Fitting a nanobody to an excisionase family DNA binding protein

A tyrosine near the end of a helix marks this site on the target, an excisionase family DNA binding protein from Micrococcales. The starting nanobody surrounds it with both hydrophobic and polar side chains. All structures and binding effects described here are computed, not measured.

Target sequence: MTQDAVEALLADQPDIMTPQEVADLLRVSHHTIARWRRDGRLRAFDMGRTVRIRKEDLRELLQAAYGQPPKGDDET

Starting nanobody: DVQLQASGGGSVQAGGSLRLSCVASQNLDDIILMGWYRQVPGSQRERVALILSYILEYAGSVEGRFTISRDNAKNSIYLQMNNLKPEDSAVYYCRAVDFGEYWGQGTQVTVSS

Folding the sequences together gives this model.
């Protein structure tokens, strides 16, 4: 496990989040979240008429931003 | 294209202080992670401090001595380095991440005893 800041940020978040909840958590604009989704950098899915983001997909984005982990078996 | 300009390096004696600055070409509200890294010749670049949203993280060797901060009005992050030690000597680089990864040019910090 190599992403202490990422896990600290996500520790209290639900497994499924709205785009606005993600924007608030990351302290970026909702326009930034929309760009990441449009550009394929952050996966999202429809739940009825609303869009949702899985915490695991957010974790992957944040881990990439944090930096390359050391080589090992604990990649996520 | 994000450009980062790092400055504030220099030579000080042990126990001294320096403040590094990094100015970004784009609004910091669009950047999820910024930080400072350092490298001595022959070694891997190591993380010194970072900001991820509201989370601040420091390398254990600098905790209590260094403080990272940001000023969104000036599109800048800073590294306040107090009680400097010779082992803090390195080239310091700032890093920012939005869609891509961007690095500033290094700024040399030299601490003599």
């Amino acid at each position: 496990m190599t992403q202490d800041a990422v896990e600290a940020l996500l520790a209290d978040q639900p497994d499924i989040m709205t785009p606005q909840e993600v924007a608030d958590l990351l302290r970026v604009s909702h326009h930034t979240i929309a760009r990441w989704r449009r550009d394929g950098r952050l996966r999202a899915f429809d739940m009825g008429r609303t869009v949702r983001i899985r915490k695991e997909d957010l974790r992957e984005l944040l881990q990439a931003a944090y930096g390359q982990p050391p080589k090992g078996d604990d990649e996520t | 294209d994000v450009q980062l300009q790092a400055s504030g390096g220099g030579s000080v004696q042990a126990g001294g202080s320096l403040r590094l600055s990094c100015v970004a070409s784009q609004n910091l509200d669009d950047i999820i992670l910024m930080g400072w890294y350092r490298q001595v010749p022959g070694s891997q670049r190591e993380r010194v401090a970072l900001i991820l949203s509201y989370i601040l993280e420091y390398a254990g060797s600098v905790e209590g001595r260094f403080t990272i901060s940001r000023d969104n009005a000036k599109n800048s992050i800073y590294l306040q380095m107090n009680n400097l030690k010779p082992e803090d000597s390195a080239v310091y680089y700032c890093r920012a991440v939005d869609f891509g990864e961007y690095w500033g040019q290094g700024t040399q910090v030299t601490v003599s005893s």

Numbering is sequential along each chain, with no antibody scheme. Each round mutates the parent sequence, the best binder so far, which stays unchanged unless stated.

1. What does L50S/S53N/F99Y do? In CDR2, L50 rests on target Y66, while S53 touches target L9 and L26 and hydrogen-bonds to the L25 backbone. In CDR3, F99 meets target R35, W36 and R41. Result: Predicted affinity falls sharply, and no reliable pose emerges. Lost hydrophobic contact at position 50 may contribute, but no mutation is isolated.

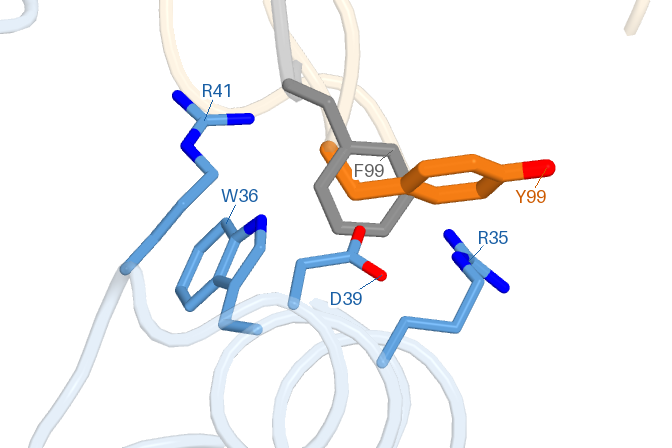
F99Y, with the old side chain gray, the new one orange, and target R35, W36, D39 and R41 blue. In every panel, a dashed line is a polar contact in that particular model; the text follows the consensus of the predictions, so the two can differ.

2. How does L50Y fare, replacing the leucine against target Y66? Result: The variant is expected to be a weaker binder. Its placement is uncertain, but the space beside target Y66 may suit leucine better than a rigid ring.

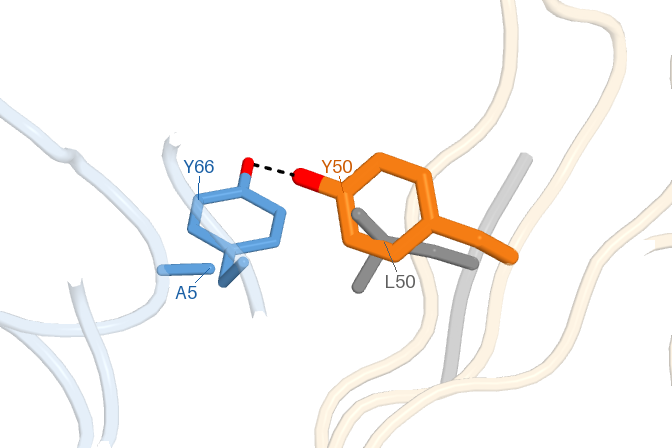
L50Y beside target A5 and Y66.

3. What follows from S53F, at the serine touching target L9, L25 and L26? Result: Predicted affinity rises, and S53F is kept. The binder shifts, and F53 nestles against target L26, V28, W36 and L62. Covering this hydrophobic patch probably outweighs losing the serine's hydrogen bond.

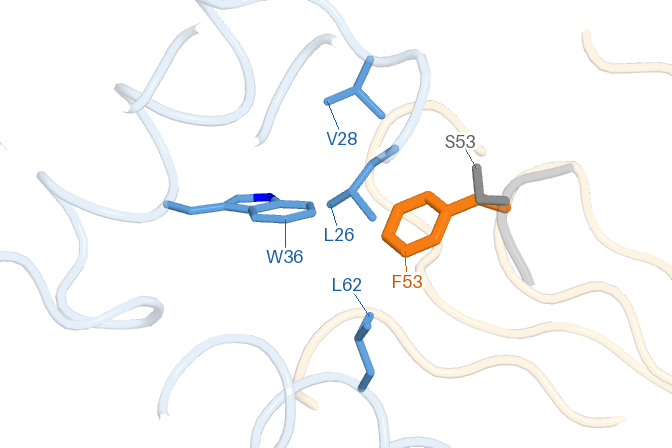
S53F among target L26, V28, W36 and L62, with the old binder laid onto the new pose.

4. What about D29S/F53G/E101Q? D29 in CDR1 has no steady contact, F53 covers the hydrophobic patch, and E101 in CDR3 grazes target Q68. Result: The combination is predicted to boost binding and becomes the parent sequence. The pose moves again, with G53 making little contact. Binder S29 touches target V28, and its backbone hydrogen-bonds to target S29 and T32. Q101 hydrogen-bonds to target Q68 and the P69 backbone. These gains may offset the missing ring, though the credit cannot be divided.

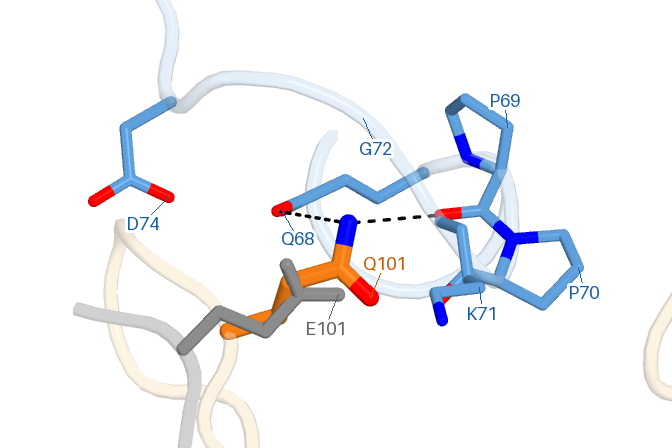
E101Q near target Q68, P69, P70 and K71, with the old binder laid onto the new pose.

5. Does I55V matter, shortening a CDR2 side chain that lies on target A5, A8 and L9? Result: Predicted affinity is about the same, and I55 stays. Valine reaches the same residues, so the extra carbon seems dispensable.

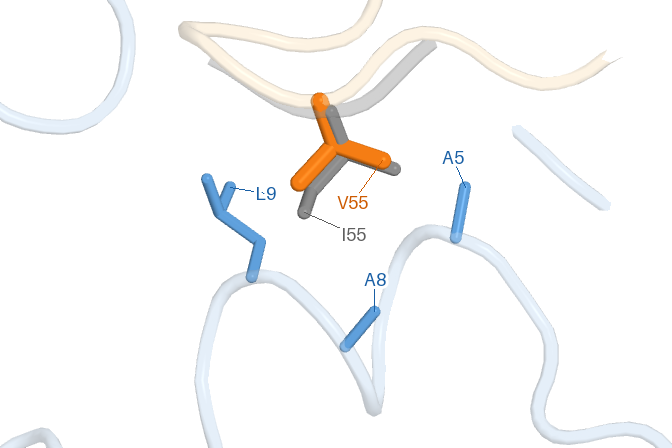
I55V beside target A5, A8 and L9.

6. What does I55K/R95H do? I55 lies on that same helix, and R95 in CDR3 hydrogen-bonds to the target backbone at Q68 and P69. Result: Predicted affinity is lower. K55 keeps target A8 and L9 but loses A5, while the shorter H95 makes no lasting contact. Either loss could be responsible.

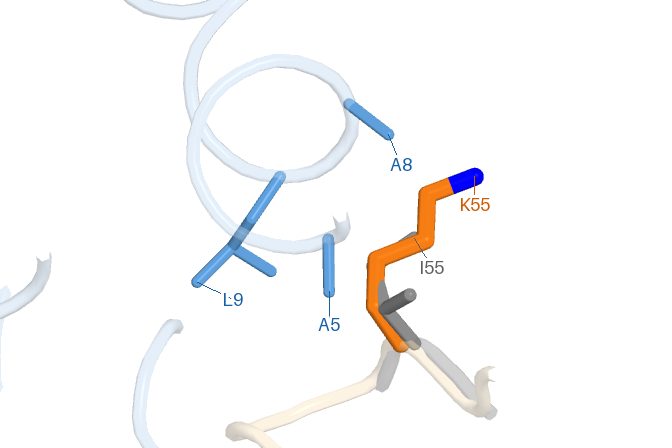
I55K beside target A5, A8 and L9.

7. How does L52F fare, at a CDR2 leucine against target A5, V6 and L9? Result: It is predicted to diminish binding greatly, and the binder cannot be placed reliably. The ring may be too bulky for this helix face.

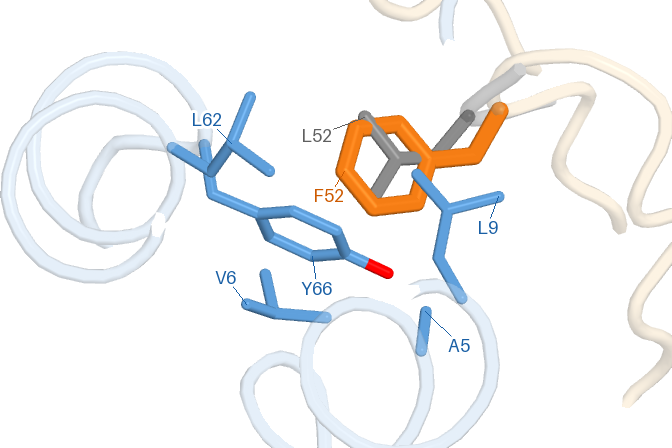
L52F with target A5, V6, L9, L62 and Y66.

8. What comes of I31L, at a CDR1 residue that only brushes target V28? Result: Predicted affinity is higher, and I31L is carried forward. Leucine makes the same faint contact, so the contacts do not explain the gain.

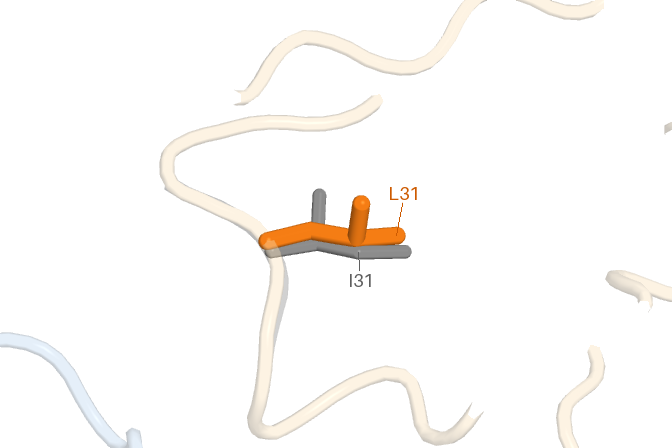
I31L, with no target residue close enough to be drawn.

9. What does G53S/V97L do? G53 skims target L9 and L25 to R27, and V97 in CDR3 rests on target A65. Result: Predicted affinity falls steeply. S53 regains its original contacts and L97 still meets target A65, but the binder shifts and its S29 loses hold of target V28, S29 and T32. Added bulk at either position may displace CDR1.

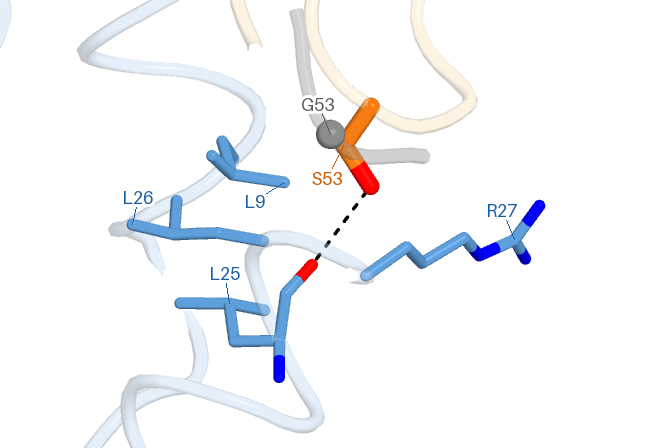
G53S beside target L9, L25, L26 and R27.

10. Does S29R matter, where the binder touches target V28 and hydrogen-bonds to target S29 and T32? Result: Predicted affinity is essentially unchanged, and serine stays. Arginine keeps these contacts, probably because the hydrogen bonds use the binder's backbone.

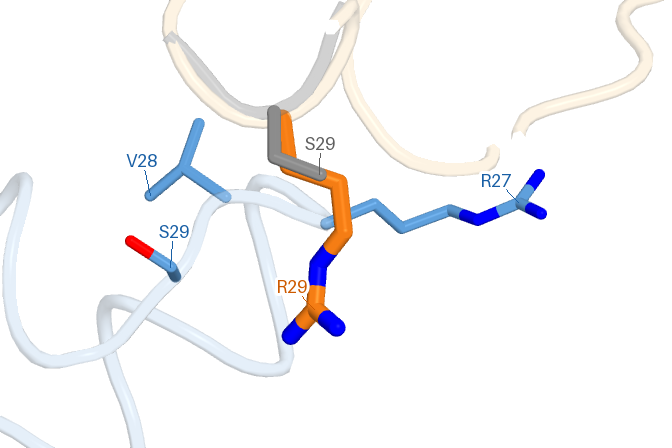
S29R beside target R27, V28 and S29.

11. What about G100S, at a CDR3 glycine grazing target Q68? Result: Predicted binding holds level, and G100 stays. Serine also scarcely reaches the target, so its hydroxyl apparently adds little.

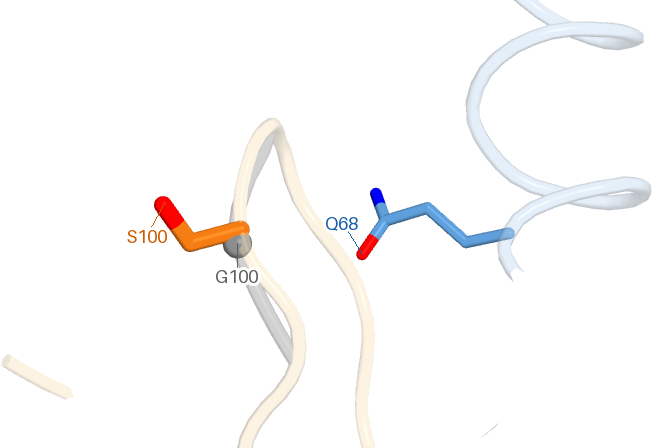
G100S near target Q68.

12. How does G53I/Y54W/F99L fare? G53 skims target L9 and L25 to R27, Y54 leans on target L25 and R27, and F99 meets target W36, R41 and L61. Result: The variant is expected to be a much weaker binder. Crowding in CDR2 or loss of the F99 ring could be the cause, but there is no dependable pose to judge from.

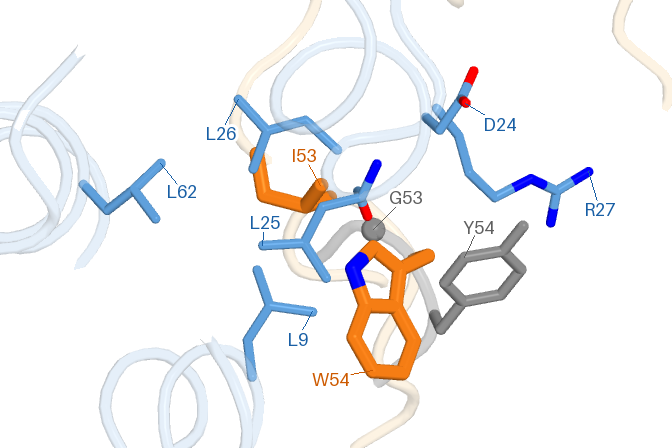
Y54W and G53I near target L9, L25, L26 and R27, with the variant laid onto the earlier design's pose.

13. What follows from L50W/Y54W/I55L? L50 contacts target Y66, Y54 target L25 and R27, and I55 target A5, A8 and L9. Result: Predicted affinity is far lower. W54 and L55 keep those contacts, and W54 adds a hydrogen bond to the target D24 backbone. However, W50 hardly touches target Y66, and binder R47 loses its hydrogen bond to that tyrosine. Disruption there is a plausible cause, consistent with round 2.

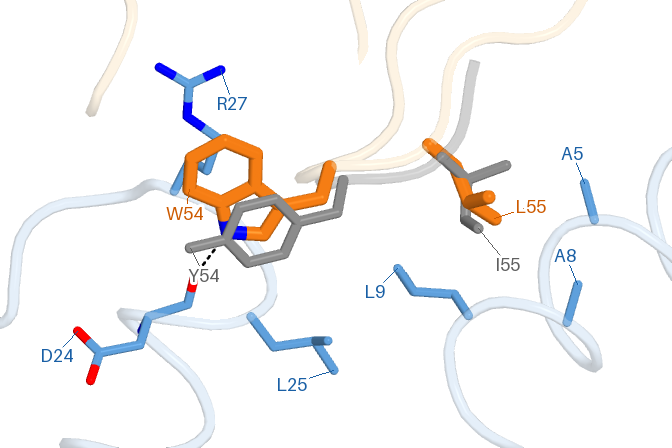
Y54W and I55L with target A5, A8, L9, D24, L25 and R27.

14. What does I55R do, at the isoleucine on target A5, A8 and L9? Result: It is predicted to diminish binding. Like lysine, arginine loses target A5, suggesting that this nonpolar surface prefers a compact hydrophobic side chain to a long charged one.

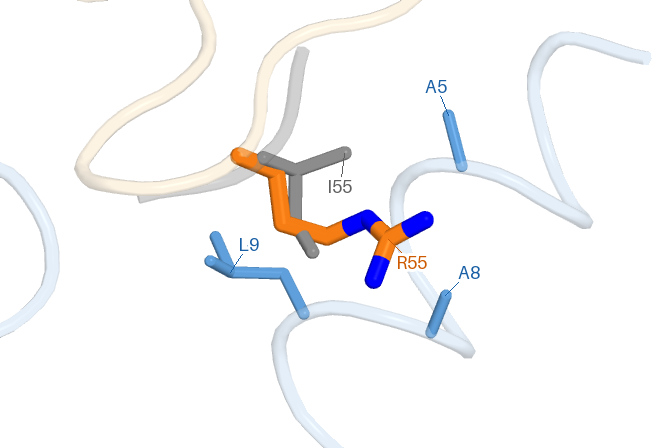
I55R beside target A5, A8 and L9.

15. What about S29D/G53S, which restores the starting residues? Binder S29 engages target V28, S29 and T32, while G53 makes only glancing contact. Result: Predicted affinity falls sharply. D29 keeps those interactions and S53 again hydrogen-bonds to the target L25 backbone, but Y54 loses target L25 and framework R70 loses target R27. G53S also appears in round 9, making it a suspect, though it is never tested alone.

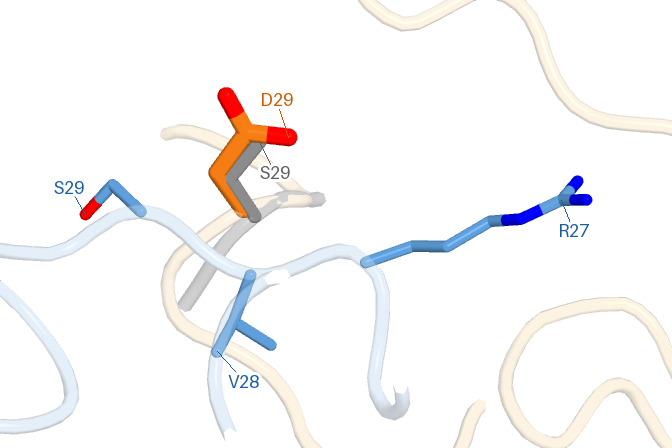
S29D beside target R27, V28 and S29.

16. How does D30R/L56E fare? D30 in CDR1 hydrogen-bonds to target T32 and forms a salt bridge with target R35, while L56 in CDR2 has no steady contact. Result: Predicted affinity rises, and both mutations enter the parent sequence. The contacts do not explain this: R30 trades those bonds for a like charge near target R35, and E56 finds no steady partner.

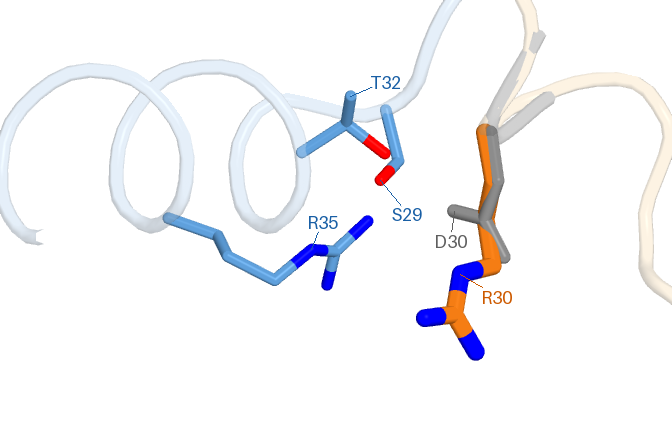
D30R near target S29, T32 and R35.

17. What comes of R30F/V97W, with R30 near target R35 and V97 on target A65? Result: The pair is predicted to diminish binding greatly. Neither ring makes much contact, and binder I32, L33 and Y37 lose target L61, A65 and P70, respectively. As may be the case in round 9, a larger residue at 97 could be unsettling the fit.

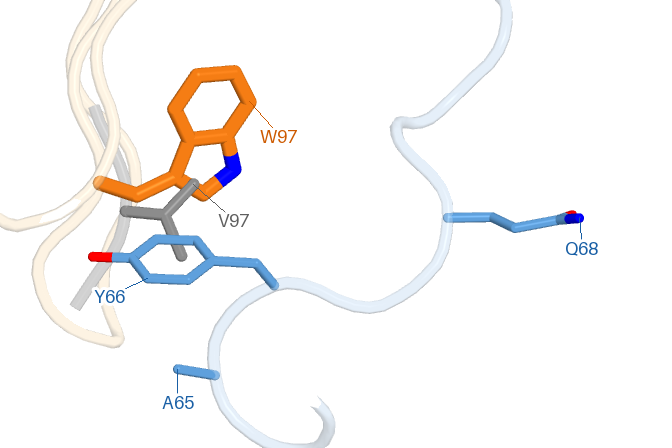
V97W near target A65, Y66 and Q68.

18. Does I32L matter, at a CDR1 residue set against target W36, L61 and A65? Result: Predicted affinity is lower. Leucine keeps these contacts and adds target L62, but binder L33 loses target A65 and E57 no longer rests against target A5. Isoleucine's branching may suit the surrounding fit better.

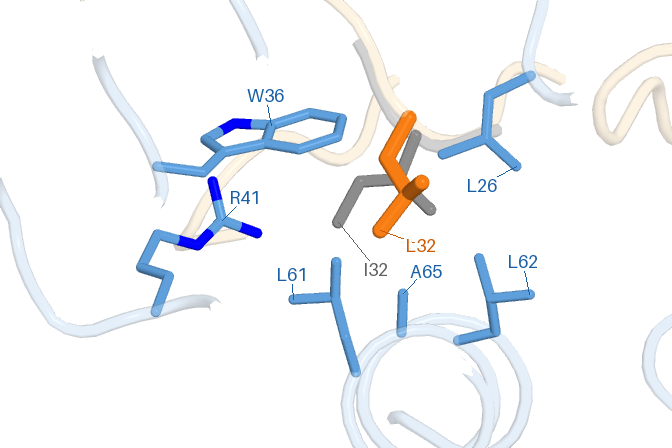
I32L among target W36, L61, L62 and A65.

19. What does S29T do, at the binder serine engaging target V28, S29 and T32? Result: Predicted affinity is about the same, and serine stays. Threonine adds some contact with target S29 and keeps the hydrogen bonds, again suggesting that the backbone does the work.

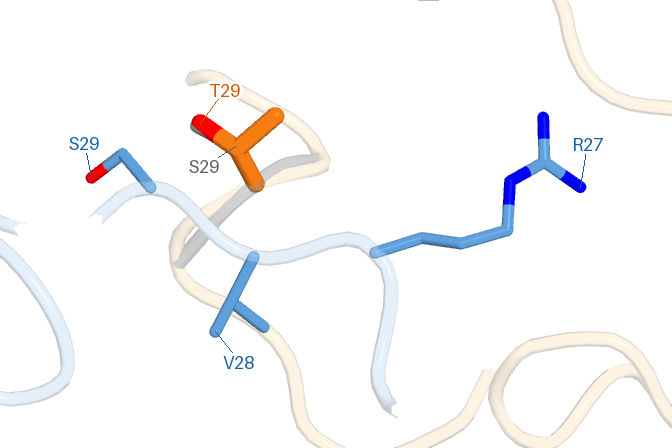
S29T beside target R27, V28 and S29.

The best design comes from round 16. It carries D29S/D30R/I31L/S53G/L56E/E101Q, has a confidently modelled interface, and is expected to be a much stronger binder than the starting nanobody.

Final sequence: DVQLQASGGGSVQAGGSLRLSCVASQNLSRLILMGWYRQVPGSQRERVALILGYIEEYAGSVEGRFTISRDNAKNSIYLQMNNLKPEDSAVYYCRAVDFGQYWGQGTQVTVSS

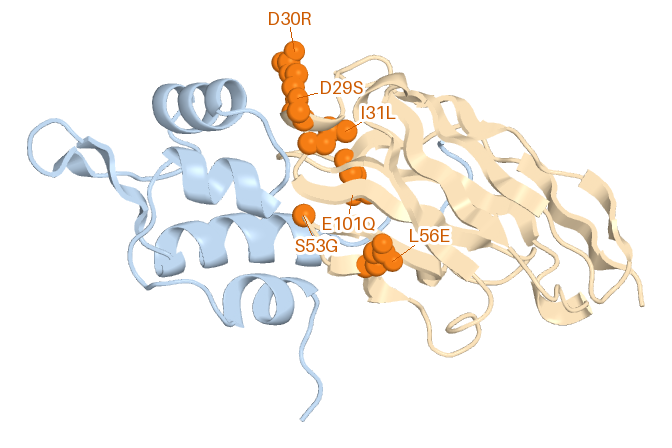
The final complex, with the target pale blue, the binder pale orange, and side chains that differ from the start as orange spheres.

The predictions favor modestly sized hydrophobic side chains at the center of the interface: L33 and L50 on target Y66, L52 and isoleucine or valine at 55 on the target's A5 to L9 helix face, and I32 and V97 on target A65. Binder F99 covers target W36, Y54 leans on target R27, and R47 and E57 hydrogen-bond to target Y66.

At the edges, they favor hydrogen bonds to the target backbone from R95, Q101 and position 29, where serine, threonine and arginine serve about equally. At binder position 53, phenylalanine is preferred to serine, and the best design has glycine, gained alongside other mutations.

The predictions argue against aromatic rings at binder positions 50 and 52, long positive side chains at 55 and leucine at 32. Less certainly, since these appear only in combinations, they also disfavor larger residues at 97 and a return to serine at 53.